# Side-chain preferences of a minibinder against a FeoA domain protein

An arginine on an accessible strand of the target, a FeoA domain protein from Eubacteriales, gave the site its character: its backbone could pair with another strand, while its long side chain offered both packing surface and positive charge. Nearby lay nonpolar strand residues and a helix bearing a phenylalanine. All structures and binding outcomes described here were computed, and none came from an assay.

Target sequence: MTSEQAVSSKFQRERNPMVSAPQIPLAMVSGGETVKVLSIRGKDEVQRFLRNLGFIEGAEVTVISELGGNVIVSVKGTRVAVSKSMAARVVTG

Starting minibinder, 78 residues: SEADAHFALRVRREGGRYVVRAHTYSPAFARRLRRGRATPAELAYYHRETLSLLRAFRAEGGIDEETFQEARAKIRAQ

A model of the two together, with the target as the first chain:
């Protein structure tokens, strides 16, 4: 939800502990970690592109590694490589 | 920007082997590539970006050398 992204990072420190999960861009997720897709930022074309690769709301994504400005992930049972710029548009929690 | 035609590579298992496929968010760009109508600048960008992703796959993503070379050849044949 849109209100969550404006407040989430602060929410964890001072507010209702029952409701928050951190929202971070996929590009900032450490190798070996598994996260869920919350939303995608960008124009409709970018959103369709990332969604077609498997980055849809609720999908689990495991970051395999980062190399040379690129991120390799496992999503929906396949391995996908994208630039960090594109990974930054995938909001995860 | 102009080069906001971003690319991704996806590895799929097909018939007991891995196949690497390149994706771009611009269907028009993809059609120009297939039809040999991309400009030299577009081709250079496509080659540079997709080969960078492919090298990352080889180094970290677990594709073997045969798969890497096959995918590289396909990218360069565009």

In the starting model, the binder's first strand paired with the target through backbone hydrogen bonds, from L9 to target A81 and from V11 to that arginine, R79. Binder A8 and H23 lay against target F49 and L53, while the binder's second helix, carrying its own L53, covered the surface around target I72. Each mutant was made from, and compared with, the best design so far, termed the baseline.

## H6V, Y25N and L53N

The predicted effect of H6V, Y25N and L53N was an impairment. The original residues had touched target M86 (position 6), E45 and F49 (position 25), and N70, A81 and V82 (position 53). The mutant could not be placed reliably, leaving its contacts unknown.

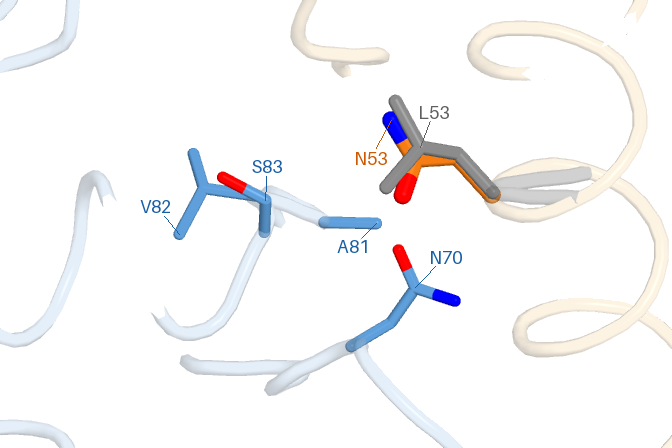
Binder L53N beside target N70, A81 and V82, with the old side chain gray, the new one orange and target residues blue. In every panel, a dashed line is a polar contact in that particular model; the description keeps to bonds found in a majority of the models.

## Y25N

The Y25N mutant was predicted to engage the target far more strongly than the baseline did, and replaced it. The loop tyrosine had rested against target E45 and F49, whereas asparagine met only F49. A bulky ring presumably fitted poorly beside this helix.

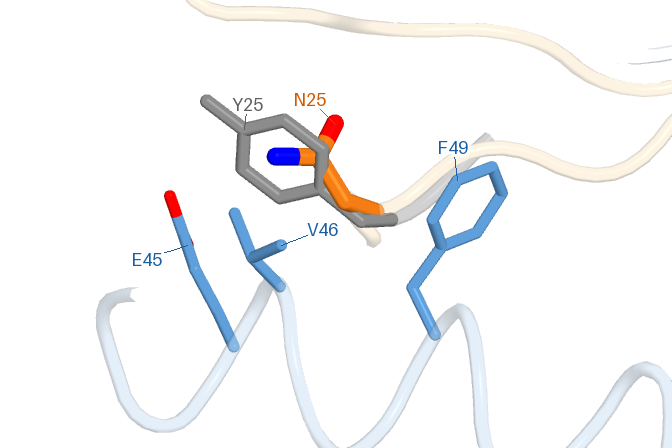
Binder Y25N with target E45, V46 and F49.

## L53H and A56M

L53H with A56M brought no predicted gain or loss, and neither was retained. Histidine preserved the leucine's contacts, while methionine reached beyond target I72 to S65, L67 and their neighbours. The binder shifted, gaining a backbone hydrogen bond from G62 to target R79 but losing one from S52 to target N70, changes that may have cancelled.

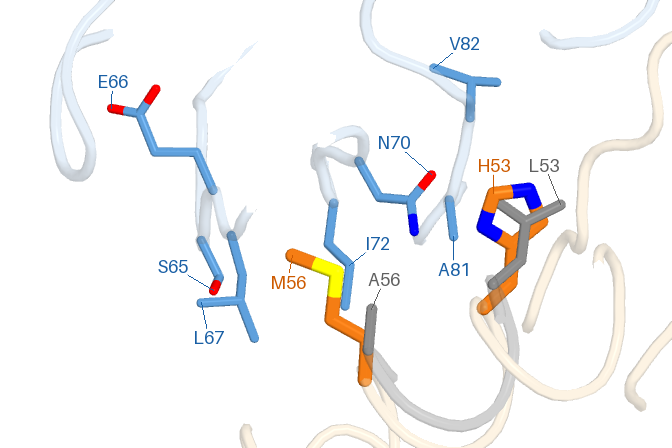
Binder L53H and A56M with target L67, N70, I72 and A81.

## H6G and E60A

With H6G and E60A, the modelled complex seemed more loosely bound. Glycine gave up the histidine's contact with target M86 and only grazed F49, while alanine settled against target I72, which glutamate had merely brushed. Glycine may also have loosened the first strand, although neither mutation was tested alone.

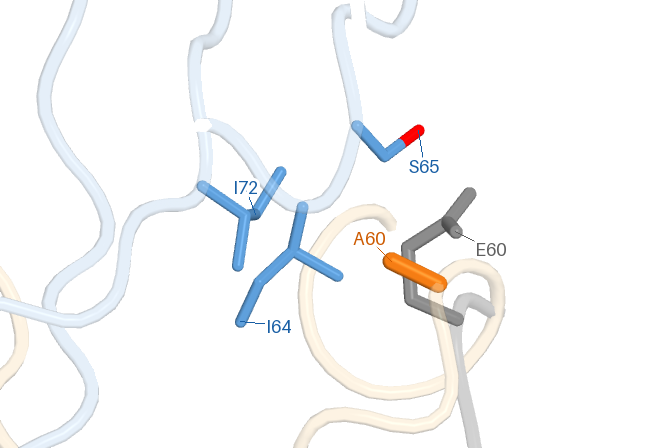
Binder E60A with target I64, S65 and I72.

## L53S

L53S was a probable impairment to computed binding. Serine formed a hydrogen bond with target N70 but surrendered the leucine's packing against N70, A81 and V82. This helical position apparently needed enough length to reach the target strand.

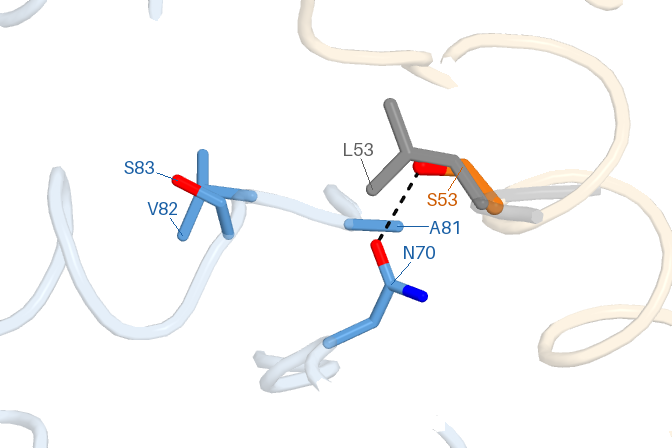
Binder L53S with target N70, A81 and V82.

## R10T and Y18D

The mutant carrying R10T and Y18D engaged the target more strongly in prediction and became the baseline. Threonine, which suits strands, kept contact with target T78 and V80 but lost the arginine's reach to target N52 and L53. On the second strand, aspartate formed a salt bridge with target R79 where tyrosine had made no lasting contact, and binder R12 gained a hydrogen bond to target T78. Either mutation could have supplied the benefit.

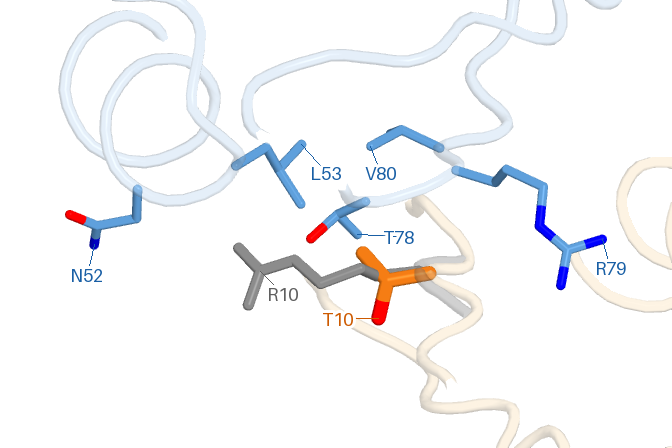
Binder R10T with target N52, L53, T78 and V80.

## E60H

E60H yielded neither gain nor loss in predicted binding and was set aside. Histidine added target L67 and I72 to the glutamate's contact with S65, but this broader coverage by the second helix brought no evident advantage.

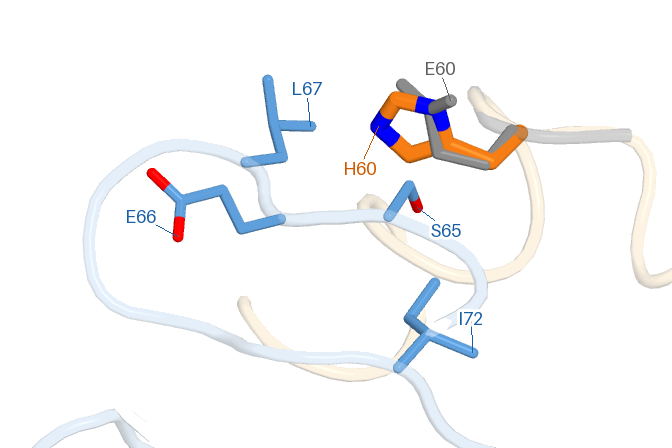
Binder E60H with target S65, L67 and I72.

## H6V, R34E and L53N

With H6V, R34E and L53N, the predicted complex appeared looser. Valine kept target M86 and added F49, while position 34, in the first helix, stayed clear of the interface. Asparagine hydrogen-bonded to target N70 but lost V82, and binder S52 lost its backbone bond to N70. The resemblance to L53S suggested position 53 as a cause.

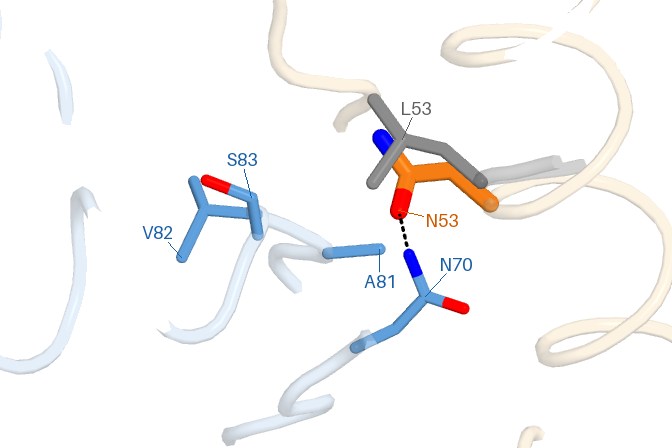
Binder L53N with target N70, A81 and V82.

## V11Y, H23V and I63Q

V11Y, H23V and I63Q amounted to a large predicted impairment. Tyrosine maintained the strand pairing with target R79, but valine scarcely reached target L53, where histidine had rested, and glutamine lost a faint loop contact with R79. Binder T10 and R12 also disengaged from target T78, which may have outweighed a new salt bridge from binder E60 to R79.

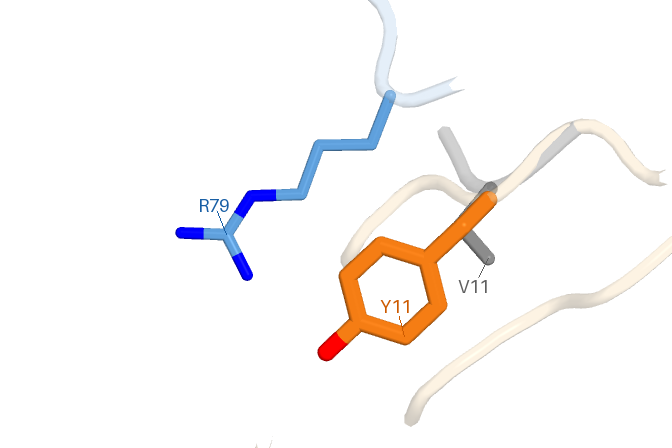
Binder V11Y with target R79.

## R12E, T24N and G62N

The R12E, T24N and G62N mutant was expected to engage the target less strongly than the baseline did. Glutamate lost the arginine's hydrogen bond to target T78, and N62 leaned on target R79 without the glycine's backbone bond. Position 24 still only skimmed target F49, so the lost bonds were the likelier explanation.

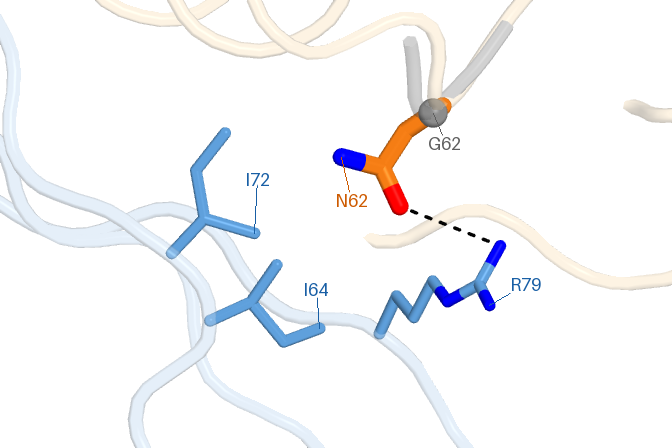
Binder G62N with target I64, I72 and R79.

## E2L, L53R and G62V

The E2L, L53R and G62V mutant was predicted to bind better and was kept as the baseline. Arginine retained target A81 and V82 and exchanged N70 for S83, its long aliphatic stem plausibly standing in for leucine. Valine replaced the backbone bond to target R79 with packing, and position 2 remained out of contact. Binder H6 also gained target F49, and binder A56 gained N70. No single mutation could be credited.

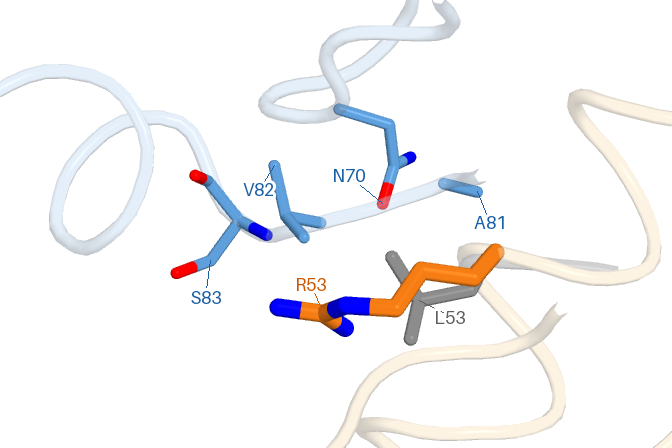
Binder L53R with target N70, A81, V82 and S83.

## F57S

With F57S, the modelled complex seemed about as tightly bound, and the baseline stood. The helical phenylalanine had covered target I72, R79, V80 and A81, whereas serine hardly reached I72 and A81. The contacts did not explain why this loss was tolerated.

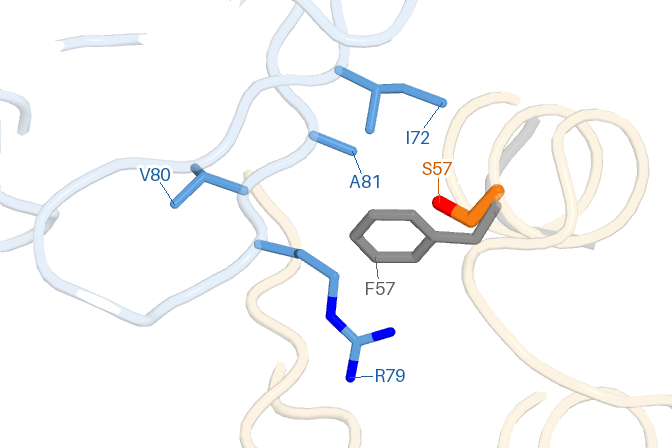
Binder F57S with target I72, R79, V80 and A81.

## V11Y

V11Y alone was a probable wash in prediction and was not adopted. Tyrosine kept the backbone bond to target R79, which needs no particular side chain, and added packing against it. The earlier large loss therefore seemed to stem from H23V, I63Q or the combination.

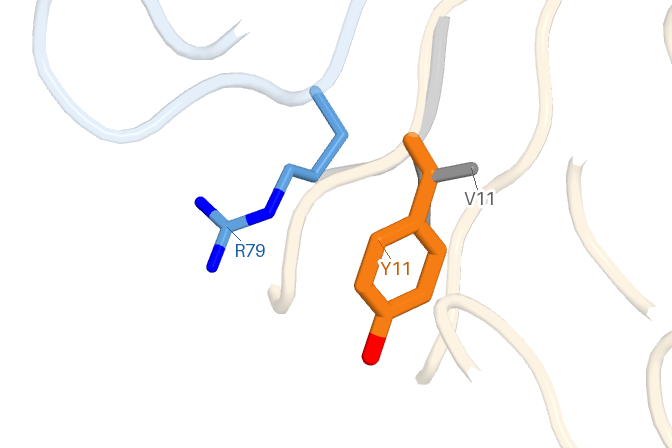
Binder V11Y beside target R79.

## L9Y, R12Y and F57Y

The L9Y, R12Y and F57Y mutant was computed to engage the target far less strongly. The replaced residues had supplied hydrogen bonds to target A81 and T78 and packing around I72. Three tyrosines may have crowded the interface, but no dependable arrangement emerged to show this.

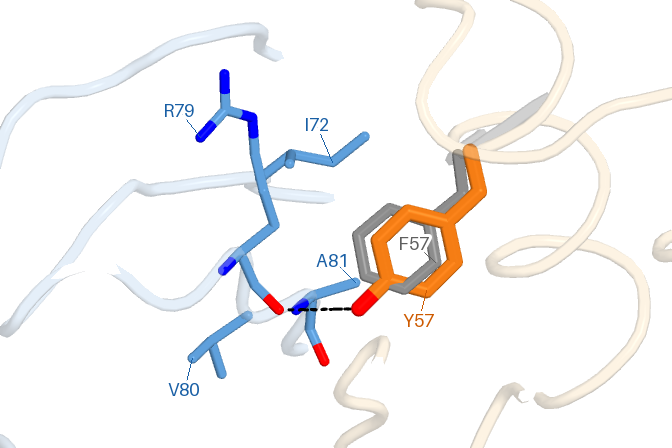
Binder F57Y with target I72, R79, V80 and A81.

## H6P, R53F and F57M

The H6P, R53F and F57M mutant was dropped for weaker predicted binding. Proline lost target F49, phenylalanine traded target S83 for N70, and methionine lost target R79. Binder A8 also left F49, and binder S52 lost its backbone bond to N70. Proline may have distorted the first strand, though its effect was not isolated.

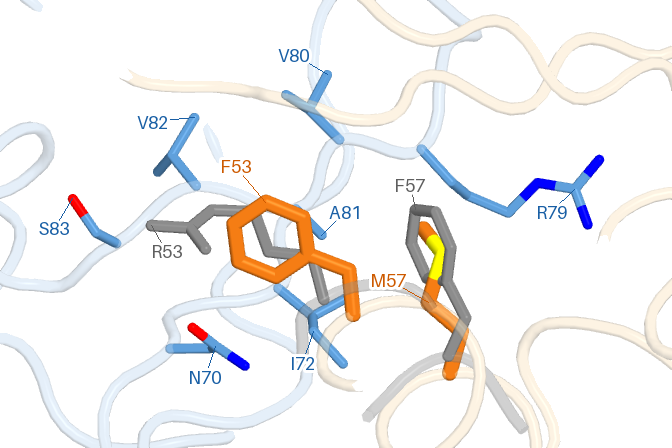
Binder R53F and F57M with target N70, I72, R79, A81 and S83.

## H6K and F7Y

With H6K and F7Y, the computed complex looked less tightly bound. Lysine held target M86 but lost F49, while the neighbouring tyrosine, like the phenylalanine before it, made only glancing contact. A charged side chain may have suited this nonpolar patch poorly.

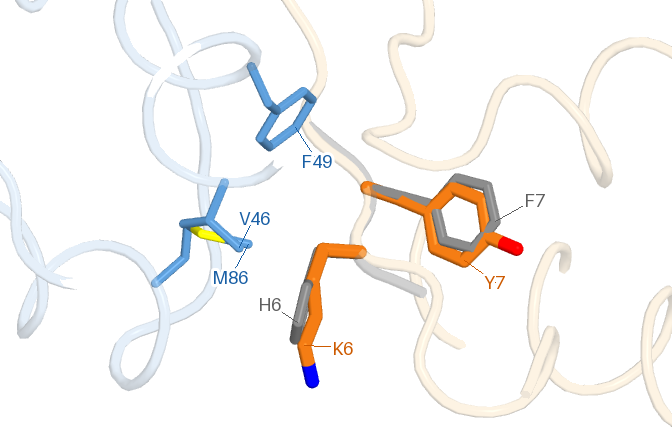
Binder H6K and F7Y with target V46, F49 and M86.

## N25F, F57L and E60K

N25F, F57L and E60K together probably impaired modelled binding. Phenylalanine spread from target F49 onto E45 and V46, leucine lost target R79 and V80, and lysine added target L67. Binder H6 also lost F49. Since positions 57 and 60 had each tolerated a substitution, the return of a ring at 25 was the leading suspect.

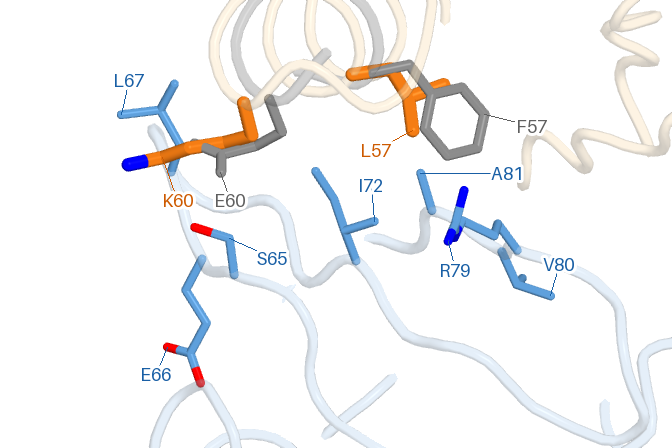
Binder F57L and E60K with target S65, L67, I72 and A81.

## V62E

The V62E mutant was predicted to engage the target about as strongly as the baseline, which stayed unchanged. Glutamate kept the valine's packing against target R79, added a salt bridge and a backbone hydrogen bond to it, and reached target I64. The cost of stripping water from the charges may have offset these additions.

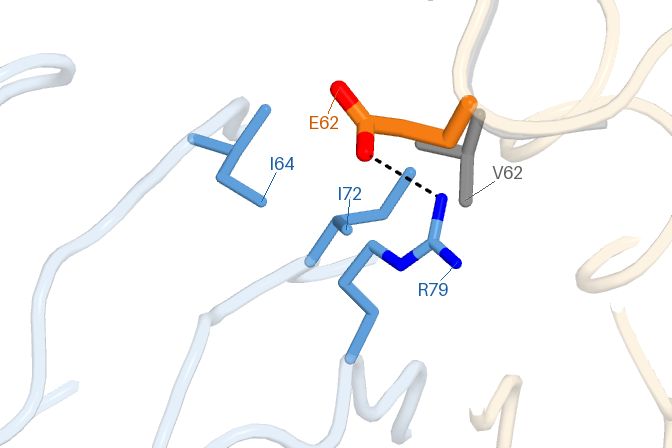
Binder V62E with target I64, I72 and R79.

## H6A

H6A gave no predicted gain or loss and was not carried forward. Alanine touched target F49 and M86 as histidine had, suggesting that a methyl group sufficed here.

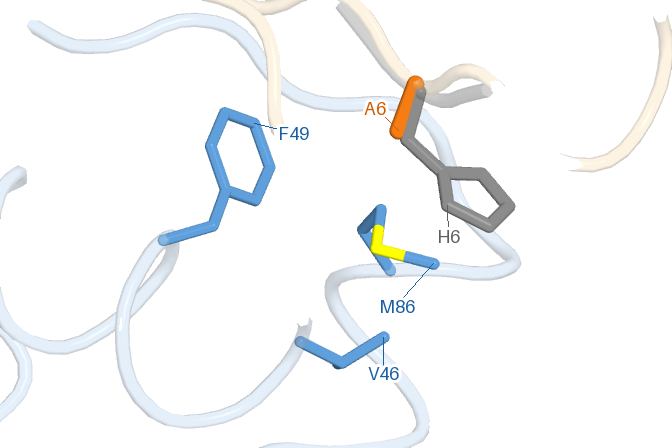
Binder H6A with target V46, F49 and M86.

## The design carrying E2L, R10T, Y18D, Y25N, L53R and G62V

The best design overall combined these six mutations. Its interface was modelled with confidence, and its predicted binding was far better than that of the starting design.

Final sequence: SLADAHFALTVRREGGRDVVRAHTNSPAFARRLRRGRATPAELAYYHRETLSRLRAFRAEGVIDEETFQEARAKIRAQ

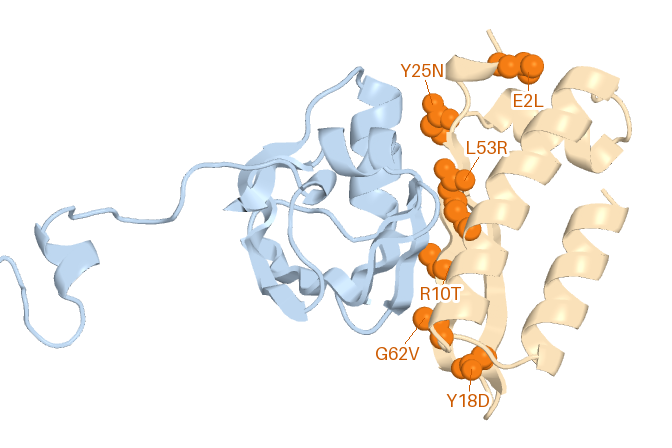
The whole final complex, with the target pale blue, the binder pale orange and side chains that differ from the start as orange spheres.

The predictions favored a binder that paired its backbone at positions 9 and 11 with target A81 and R79. Around this pairing, they favored T10 against target T78 and V80, R12 hydrogen-bonded to T78, and an acidic D18 opposite R79, although T10 and D18 were only assessed together. Additional bonds to R79 from position 62 brought no advantage.

At the patch formed by target F49, L53 and M86, the preferred binder residues were modest in size: histidine or alanine at 6, alongside A8 and H23, and above all asparagine rather than an aromatic ring at 25. On the second helix, S52 hydrogen-bonded to target N70, and position 53 was best served by a side chain long enough to cover target A81 and V82, such as leucine or arginine. Binder positions 56, 57 and 60 covered target I72 but accepted some variation.

The predictions argued against serine at binder position 53 and, less certainly because the mutations came in combinations, against asparagine there, glycine, proline or lysine at 6, replacement of R12 or H23, and several tyrosines introduced together along the target strand.